The target is a phosphoesterase from the Terrabacteria group.

Target sequence: MKLLIASDLHGAAPAVRALDARVEAESPDRIVLLGDLLYHGPRNDLPEGYAPKEALAVLNGWSARAVAVRGNCDAEVDQMVLDFPCLADYALVEADGHMLYLTHGHLPGKTPDDPPALPPKSAFLSGHTHVKTLEERDGVLFVNPGSASIPKDGSASYAVYEHGRFALKALDGRTLAEGGWDGKPASGL

Starting minibinder sequence: SDDDDIYEFVRDNRPRPVRYDGREGEYFYFEDSDGDEFLSVLFDNGDFLQIAVVEKDDDDVLLKAYDNGEEIKLRVYIDDDDRVDLRRIN

The two are predicted to dock like this:
Amino acid sequence: MKLLIASDLHGAAPAVRALDARVEAESPDRIVLLGDLLYHGPRNDLPEGYAPKEALAVLNGWSARAVAVRGNCDAEVDQMVLDFPCLADYALVEADGHMLYLTHGHLPGKTPDDPPALPPKSAFLSGHTHVKTLEERDGVLFVNPGSASIPKDGSASYAVYEHGRFALKALDGRTLAEGGWDGKPASGL
Amino acid sequence: SDDDDIYEFVRDNRPRPVRYDGREGEYFYFEDSDGDEFLSVLFDNGDFLQIAVVEKDDDDVLLKAYDNGEEIKLRVYIDDDDRVDLRRIN
Repeated sequence: MKLLIASDLHGAAPAVRALDARVEAESPDRIVLLGDLLYHGPRNDLPEGYAPKEALAVLNGWSARAVAVRGNCDAEVDQMVLDFPCLADYALVEADGHMLYLTHGHLPGKTPDDPPALPPKSAFLSGHTHVKTLEERDGVLFVNPGSASIPKDGSASYAVYEHGRFALKALDGRTLAEGGWDGKPASGL
Repeated sequence: SDDDDIYEFVRDNRPRPVRYDGREGEYFYFEDSDGDEFLSVLFDNGDFLQIAVVEKDDDDVLLKAYDNGEEIKLRVYIDDDDRVDLRRIN
């Protein structure tokens, strides 16, 4: 199974179009969206090229493959205009015998610092911070794809999961970091 | 509570009729886990606008949005039919 994982798009149409080109290049089975899709958020700088209606058109093109969870900026109108469910607090995806726990990372009991109980060989996928993460803690991988539009760690990014491994990638497709459930630190960060 | 409390009226989480710049629709109030407050508007023609609450008290609710790349500032008014009217102030 191959997943493309993105988060914190905040209605930035150029970033969403760049991500769409990565979707074409990666050819994923599913597109995982970890929230904050259309609204810039009052505490963020305005994203370059902020155009939620243009971003929406691209996102709805992914509706058959999208698996999404609710970010802190996602609300009822977002669900009314998006062609896929986007308001779940969390979701579970099985990939290659691994359980992937999907959440935005802003709710009590669903954050990297206070995660749900997860067994070894599972992963906790979150966004919200706009900072890339790929690390193993007690057999669980903690993954944040960063923000494709307004990163707080210096570079726009997304993630790919394929056959038991995660890669954090720049929007041009260059691998920034990679890792899996092998007990070794992730390389590249 | 005061029946004239604009902020209390706006926080009703039911869809409410709203008007902005001659356009009509419904808005939804939302407060996120950080305490940030939003009005999300879906207009009758299918357009939408997401609006931050930036100042609030009993008599006044001030809002901010970005529409077509322009920052707009709005004030909330409530008419005799309990319709919310968003009026641009910049």

All structures and effects on binding described here are computed predictions, not measurements.

## Variant 1: Leu42Ala

Relative to the starting design, the first parent, Leu42Ala makes the minibinder a much poorer predicted binder. Leucine on strand 3 rests against the target's Val77 and Met80, whereas alanine reaches only Met80, probably leaving this hydrophobic patch underfilled. Elsewhere, binder Gln50 loses its hydrogen bond to target Asp78, and binder Arg23 approaches the like-charged target Lys53.

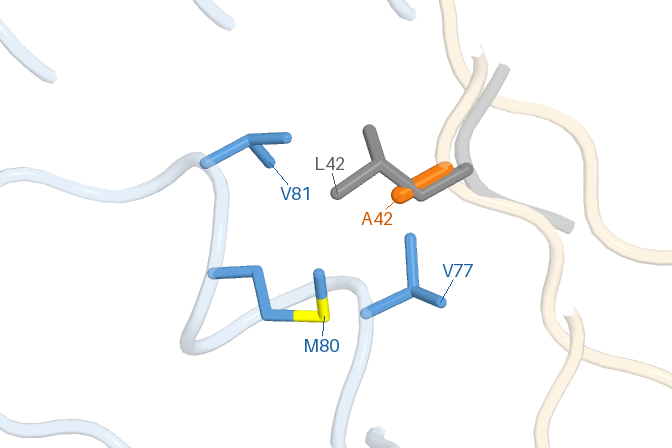
Leu42Ala beside target Val77, Met80 and Val81, with the old side chain in gray, the new one in orange and target residues in blue. These views use one predicted model apiece and draw its polar contacts as dashes; the discussion ignores those that don't recur across predictions.

## Variant 2: Phe38Ile

Phe38Ile is likely beneficial for binding. Both side chains lie against the target's Tyr39 and Pro42, while binder Asp34 gains contact with target Arg43 and binder Asp32 eases away from target Asn72. A β-branched residue may suit strand 3 better, but the contacts offer no clear explanation. This variant becomes the parent.

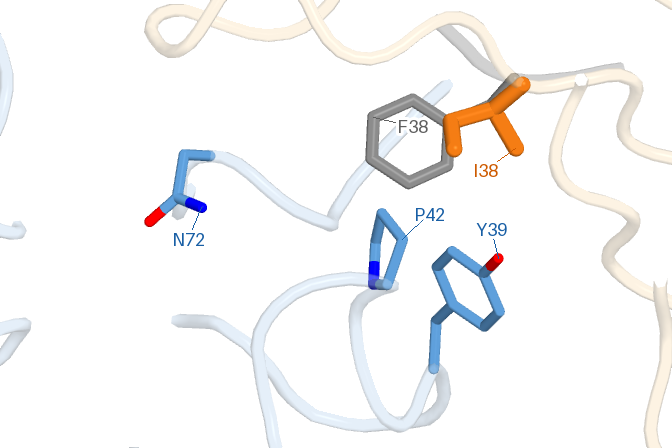
Phe38Ile with target Tyr39, Pro42 and Asn72.

## Variant 3: Phe28Ile

In predicted binding, the Phe28Ile variant is severely impaired. The parent's ring on strand 2 covers the target's Glu76, Val77 and Met80, but with isoleucine the binder cannot be placed reliably. Hydrophobicity alone seems insufficient here, and the reach or shape of the ring may matter.

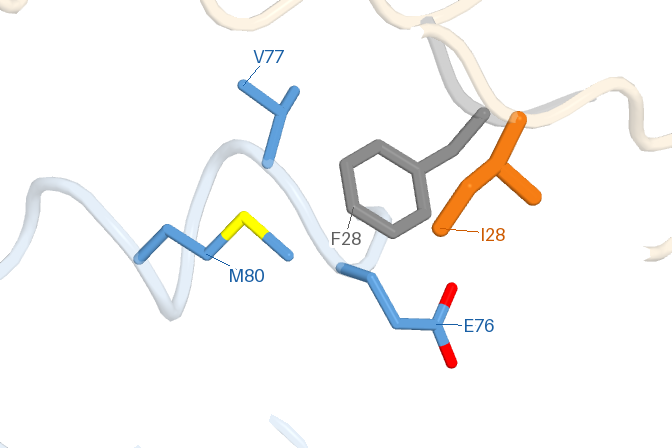
Phe28Ile with target Glu76, Val77 and Met80.

## Variant 4: Phe28Trp + Phe48Tyr + Gln50Asp

Following Phe28Trp + Phe48Tyr + Gln50Asp, modelled binding is greatly reduced, and no dependable complex emerges. Tryptophan enlarges the ring at position 28. Tyrosine adds a hydroxyl where binder Phe48 nestles among target Leu38, Pro52, Lys53, Leu56, Val77 and Val81. Aspartate puts a negative charge where binder Gln50 hydrogen-bonds to the acidic target Asp78. Any of these could be responsible.

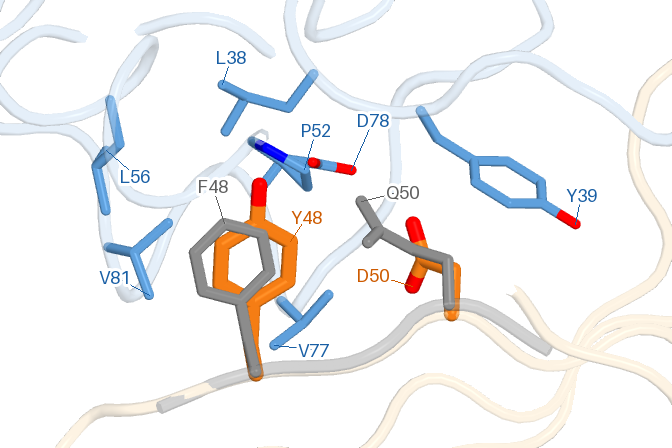
Phe48Tyr + Gln50Asp with target Leu38, Tyr39, Pro52, Leu56, Val77, Asp78 and Val81.

## Variant 5: Arg23Gln

Arg23Gln yields a predicted binder about equivalent to the parent. Neither residue at this strand 2 position keeps a steady contact with the target, so the charge appears dispensable. The parent retains arginine.

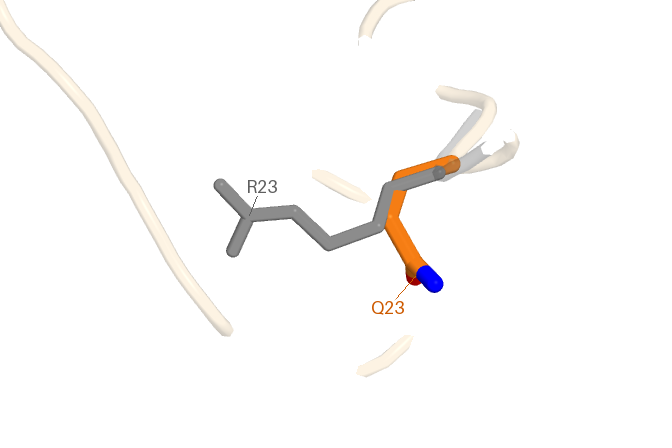
Arg23Gln, with no target residue near enough to be drawn.

## Variant 6: Phe28Ile + Phe48Tyr + Tyr66Phe

Phe28Ile + Phe48Tyr + Tyr66Phe is likely very detrimental to binding, and the binder's placement becomes uncertain. Phe28Ile has this effect alone, so little can be concluded about adding a hydroxyl at position 48 or removing one from binder Tyr66, which in the parent meets target His40, Leu46 and Tyr50.

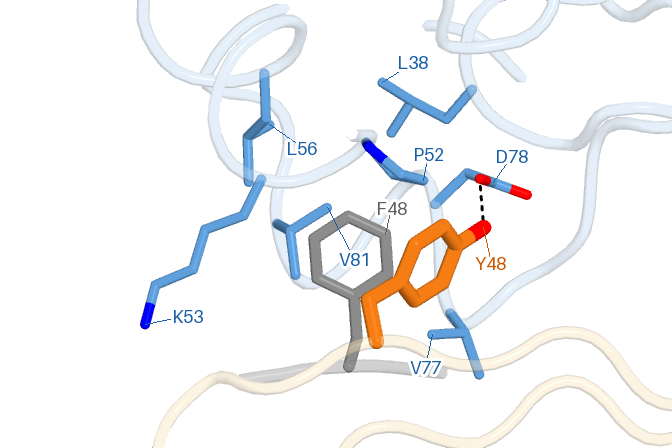
Phe48Tyr with target Leu38, Pro52, Lys53, Leu56, Val77, Asp78 and Val81.

## Variant 7: Gln50Tyr

The Gln50Tyr variant shows improved predicted binding. Glutamine on strand 4 touches the target's Tyr39 and hydrogen-bonds to its Asp78. Tyrosine preserves both interactions and also packs against target Leu38, Pro52 and Asp78. Burying more surface while keeping the polar partner plausibly explains the gain, even though binder Leu42 slips off target Val77. The change is carried forward.

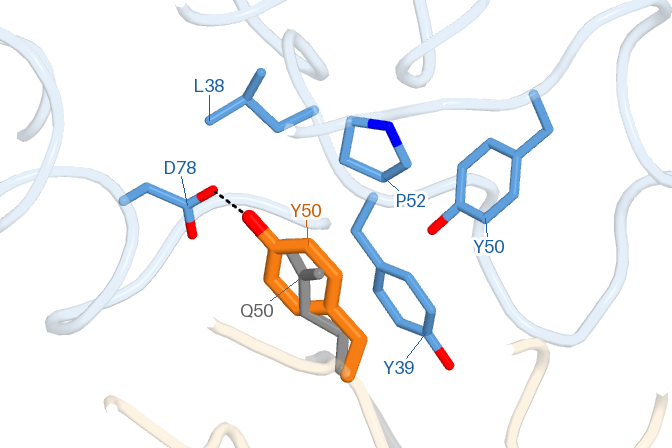
Gln50Tyr on the binder, with the target's Leu38, Tyr39, Tyr50, Pro52 and Asp78.

## Variant 8: Asn68Asp

Following Asn68Asp, expected binding is essentially unaltered. The loop asparagine only grazes the target's Lys53, and aspartate forms no lasting contact despite its complementary charge. The change is not adopted.

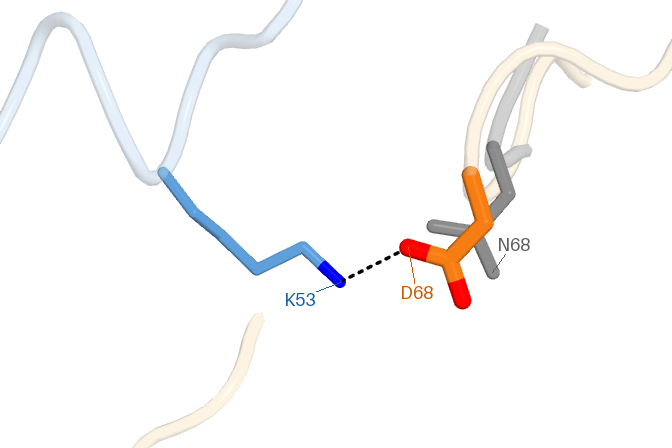
Asn68Asp with target Lys53.

## Variant 9: Tyr50Val

Tyr50Val makes the design a far poorer predicted binder than its parent, with no trustworthy binding arrangement. Valine cannot hydrogen-bond to the target's Asp78 and is probably too short to span its Leu38, Tyr39 and Pro52. Both glutamine and tyrosine offer length and a hydrogen-bond donor, which this site seems to favor.

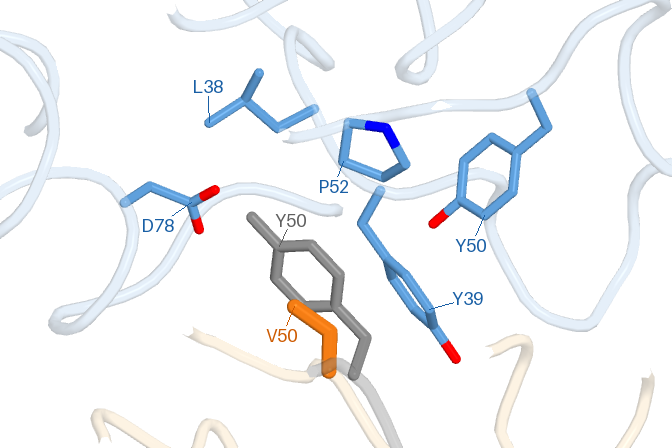
Tyr50Val on the binder, with the target's Leu38, Tyr39, Tyr50, Pro52 and Asp78.

## Variant 10: Ile51Met + Val54Ile + Val76Ala

Ile51Met + Val54Ile + Val76Ala is likely neutral for binding. None of the original residues, on strands 4 and 6, engages the target steadily, and among the replacements only Met51 brushes target Tyr39. The parent stays as it is.

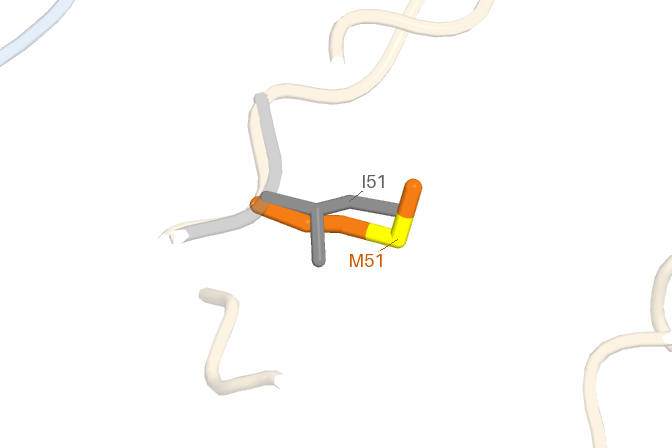
Ile51Met, with no target residue close enough to be shown.

## Variant 11: Asp34Glu + Leu42Asp + Tyr66Leu

Modelled binding of the Asp34Glu + Leu42Asp + Tyr66Leu variant is strongly impaired, and the complex is poorly defined. In the parent, loop residue Asp34 touches target Arg43 and shares a backbone hydrogen bond with it, Leu42 meets target Met80, and Tyr66 lies against target His40, Leu46 and Tyr50. A charge at the hydrophobic position 42 is a plausible cause, given its sensitivity to alanine, but the changes are not separated.

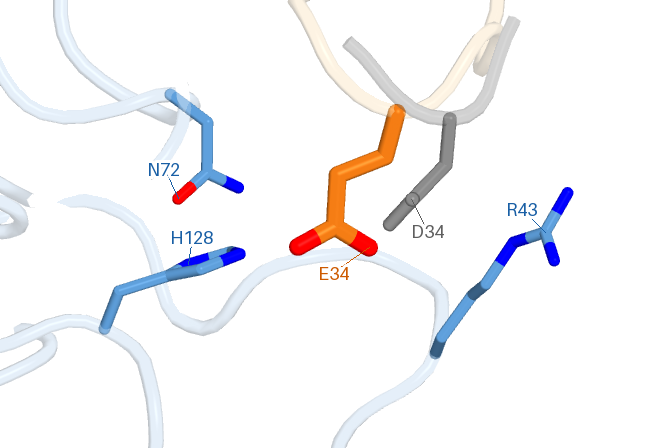
Asp34Glu, with the variant laid onto the earlier design's pose, near target Arg43, Asn72 and His128.

## Variant 12: Tyr66Ile

Following Tyr66Ile, predicted binding is much the same. Isoleucine on strand 5 gives up the target's His40 but still meets its Leu46 and Tyr50, suggesting that nonpolar contact suffices here without a ring. Tyrosine remains in the parent.

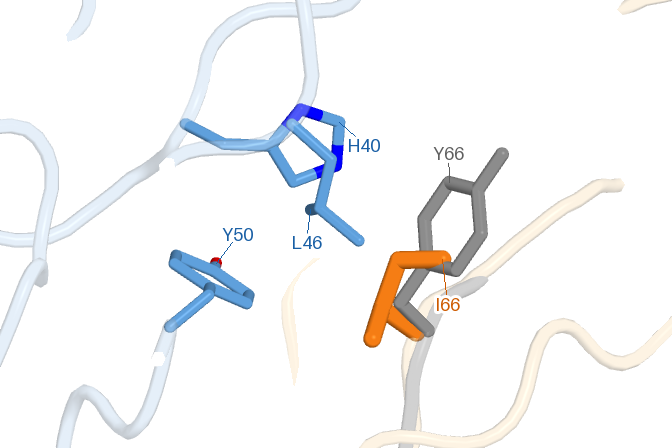
Tyr66Ile with target His40, Leu46 and Tyr50.

## Variant 13: Ser33Tyr + Ser40Gln + Val41Ala

Relative to the parent, Ser33Tyr + Ser40Gln + Val41Ala gives a better predicted binder. In the loop, tyrosine settles against the target's His106, which serine only skims. On strand 3, Gln40 extends serine's contact with target Val77 to Ala75, and hydrogen-bonds to Asp78 and the backbone of Glu76 and Val77. Position 41 remains marginal to the interface. Binder Leu42 regains target Val77, while binder Phe48 loses target Leu38. The gain cannot be assigned to one change, and all three enter the new parent.

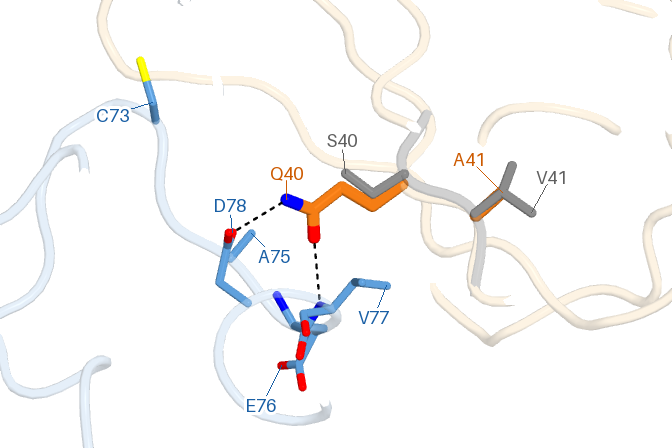
Ser40Gln + Val41Ala with target Cys73, Ala75, Glu76, Val77 and Asp78.

## Variant 14: Lys73Ile

Lys73Ile is likely neutral for binding. This strand 6 position has no stable contact with the target, whether charged or hydrophobic, and the parent keeps lysine.

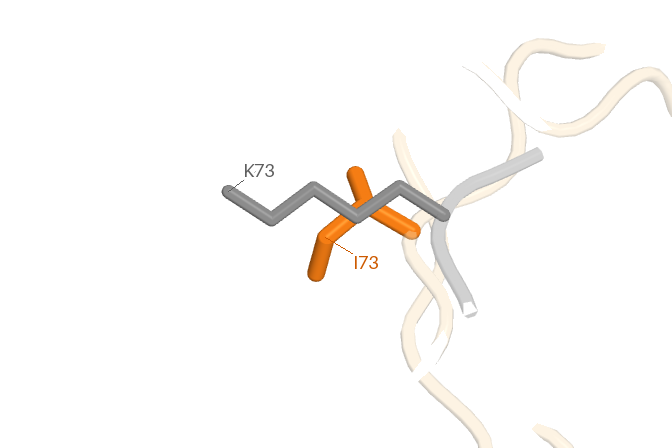
Lys73Ile, with no target residue within drawing range.

## Variant 15: Tyr33Ser

In predicted binding, the Tyr33Ser variant is about unchanged. Restoring serine trades the ring's packing against target His106 for glancing contact with His106 and Asn72. That packing therefore seems to add little by itself, although the parent keeps Tyr33.

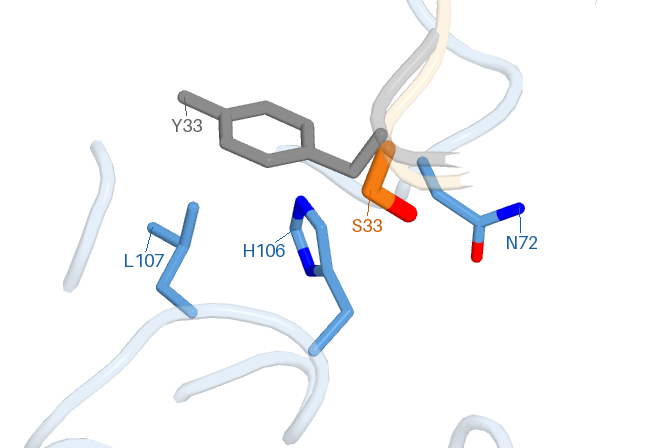
Tyr33Ser with target Asn72, His106 and Leu107.

## Variant 16: Asp57Glu

Following Asp57Glu, computed binding is effectively unaltered. The change lengthens an acidic side chain on strand 4 that has no steady target partner before or after, and it is not carried forward.

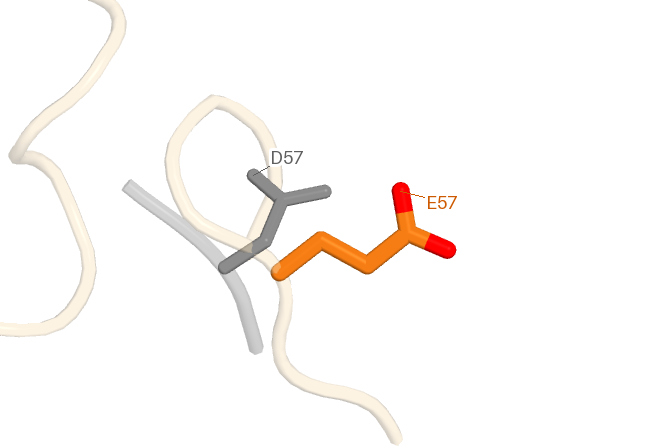
Asp57Glu, with no target residue near enough to appear.

## Variant 17: Asp32Asn + Tyr33Ser + Gln40Ser

Asp32Asn + Tyr33Ser + Gln40Ser leaves the design a roughly equivalent predicted binder. Position 32 still only grazes target Pro42 and Asn72, and Ser33 here stays against target His106. Ser40 keeps target Val77 but loses Ala75 and glutamine's hydrogen bonds. Those bonds thus appear dispensable in this setting, and the contacts leave the gain of variant 13 unexplained. The parent is retained.

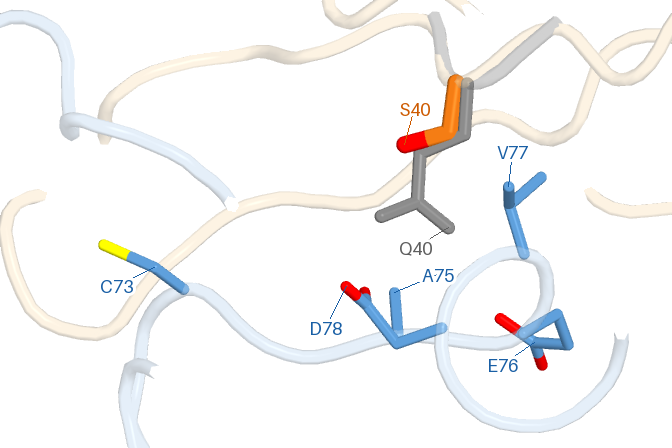
Gln40Ser with target Cys73, Ala75, Glu76, Val77 and Asp78.

## Variant 18: Asp47Met

Asp47Met is likely highly detrimental to binding. Aspartate on strand 4 forms a salt bridge with the target's Lys53, which uncharged methionine cannot replace, and the variant finds no reliable position on the target. The charge pair may help anchor the binder beside the site that holds its Phe48.

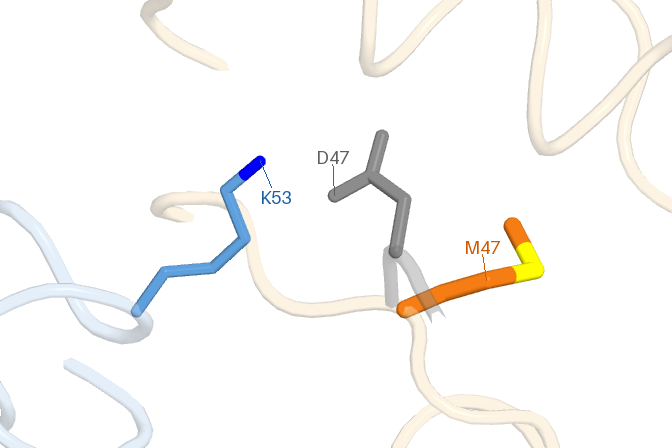
Asp47Met, with the variant laid onto the earlier design's pose, beside target Lys53.

## The resulting design

The best design is variant 13, which carries Ser33Tyr + Phe38Ile + Ser40Gln + Val41Ala + Gln50Tyr. It is predicted to bind far better than the starting design, through a confidently modelled interface.

Final sequence: SDDDDIYEFVRDNRPRPVRYDGREGEYFYFEDYDGDEILQALFDNGDFLYIAVVEKDDDDVLLKAYDNGEEIKLRVYIDDDDRVDLRRIN

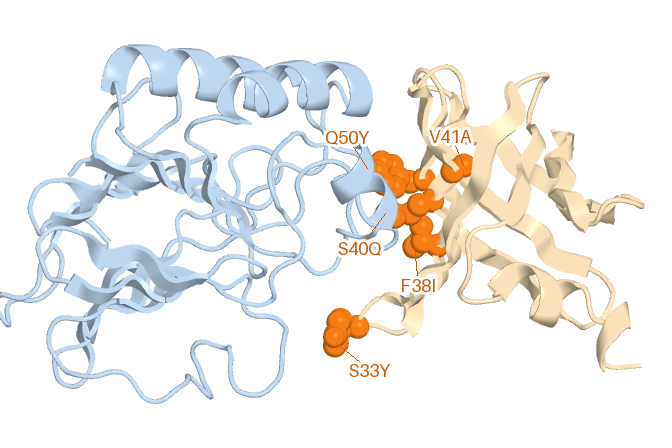
The whole final complex, with the target in pale blue, the binder in pale orange and side chains that differ from the start as orange spheres.

The predictions favor a binder that covers the target's Val77 and Met80 with phenylalanine at position 28 and a sizeable hydrophobic residue such as leucine at 42. Binder Phe48 sits centrally among target Pro52, Lys53, Leu56, Val77 and Val81, although it is never changed alone. Position 50 does best with tyrosine, which combines broad packing with a hydrogen bond to target Asp78. Position 47 favors an acid facing target Lys53, and position 38 prefers isoleucine to phenylalanine against target Tyr39 and Pro42. Binder Asp36 also pairs with target Arg43, but its importance is untested.

Position 66 accepts isoleucine as well as tyrosine, and positions 33 and 40 tolerate serine, while the changes tried away from the interface make little difference. The predictions argue against shrinking the side chains at 28, 42 or 50 and against removing the charge at 47. Acids at 42 or 50 are also suspect, though they appear only alongside other changes.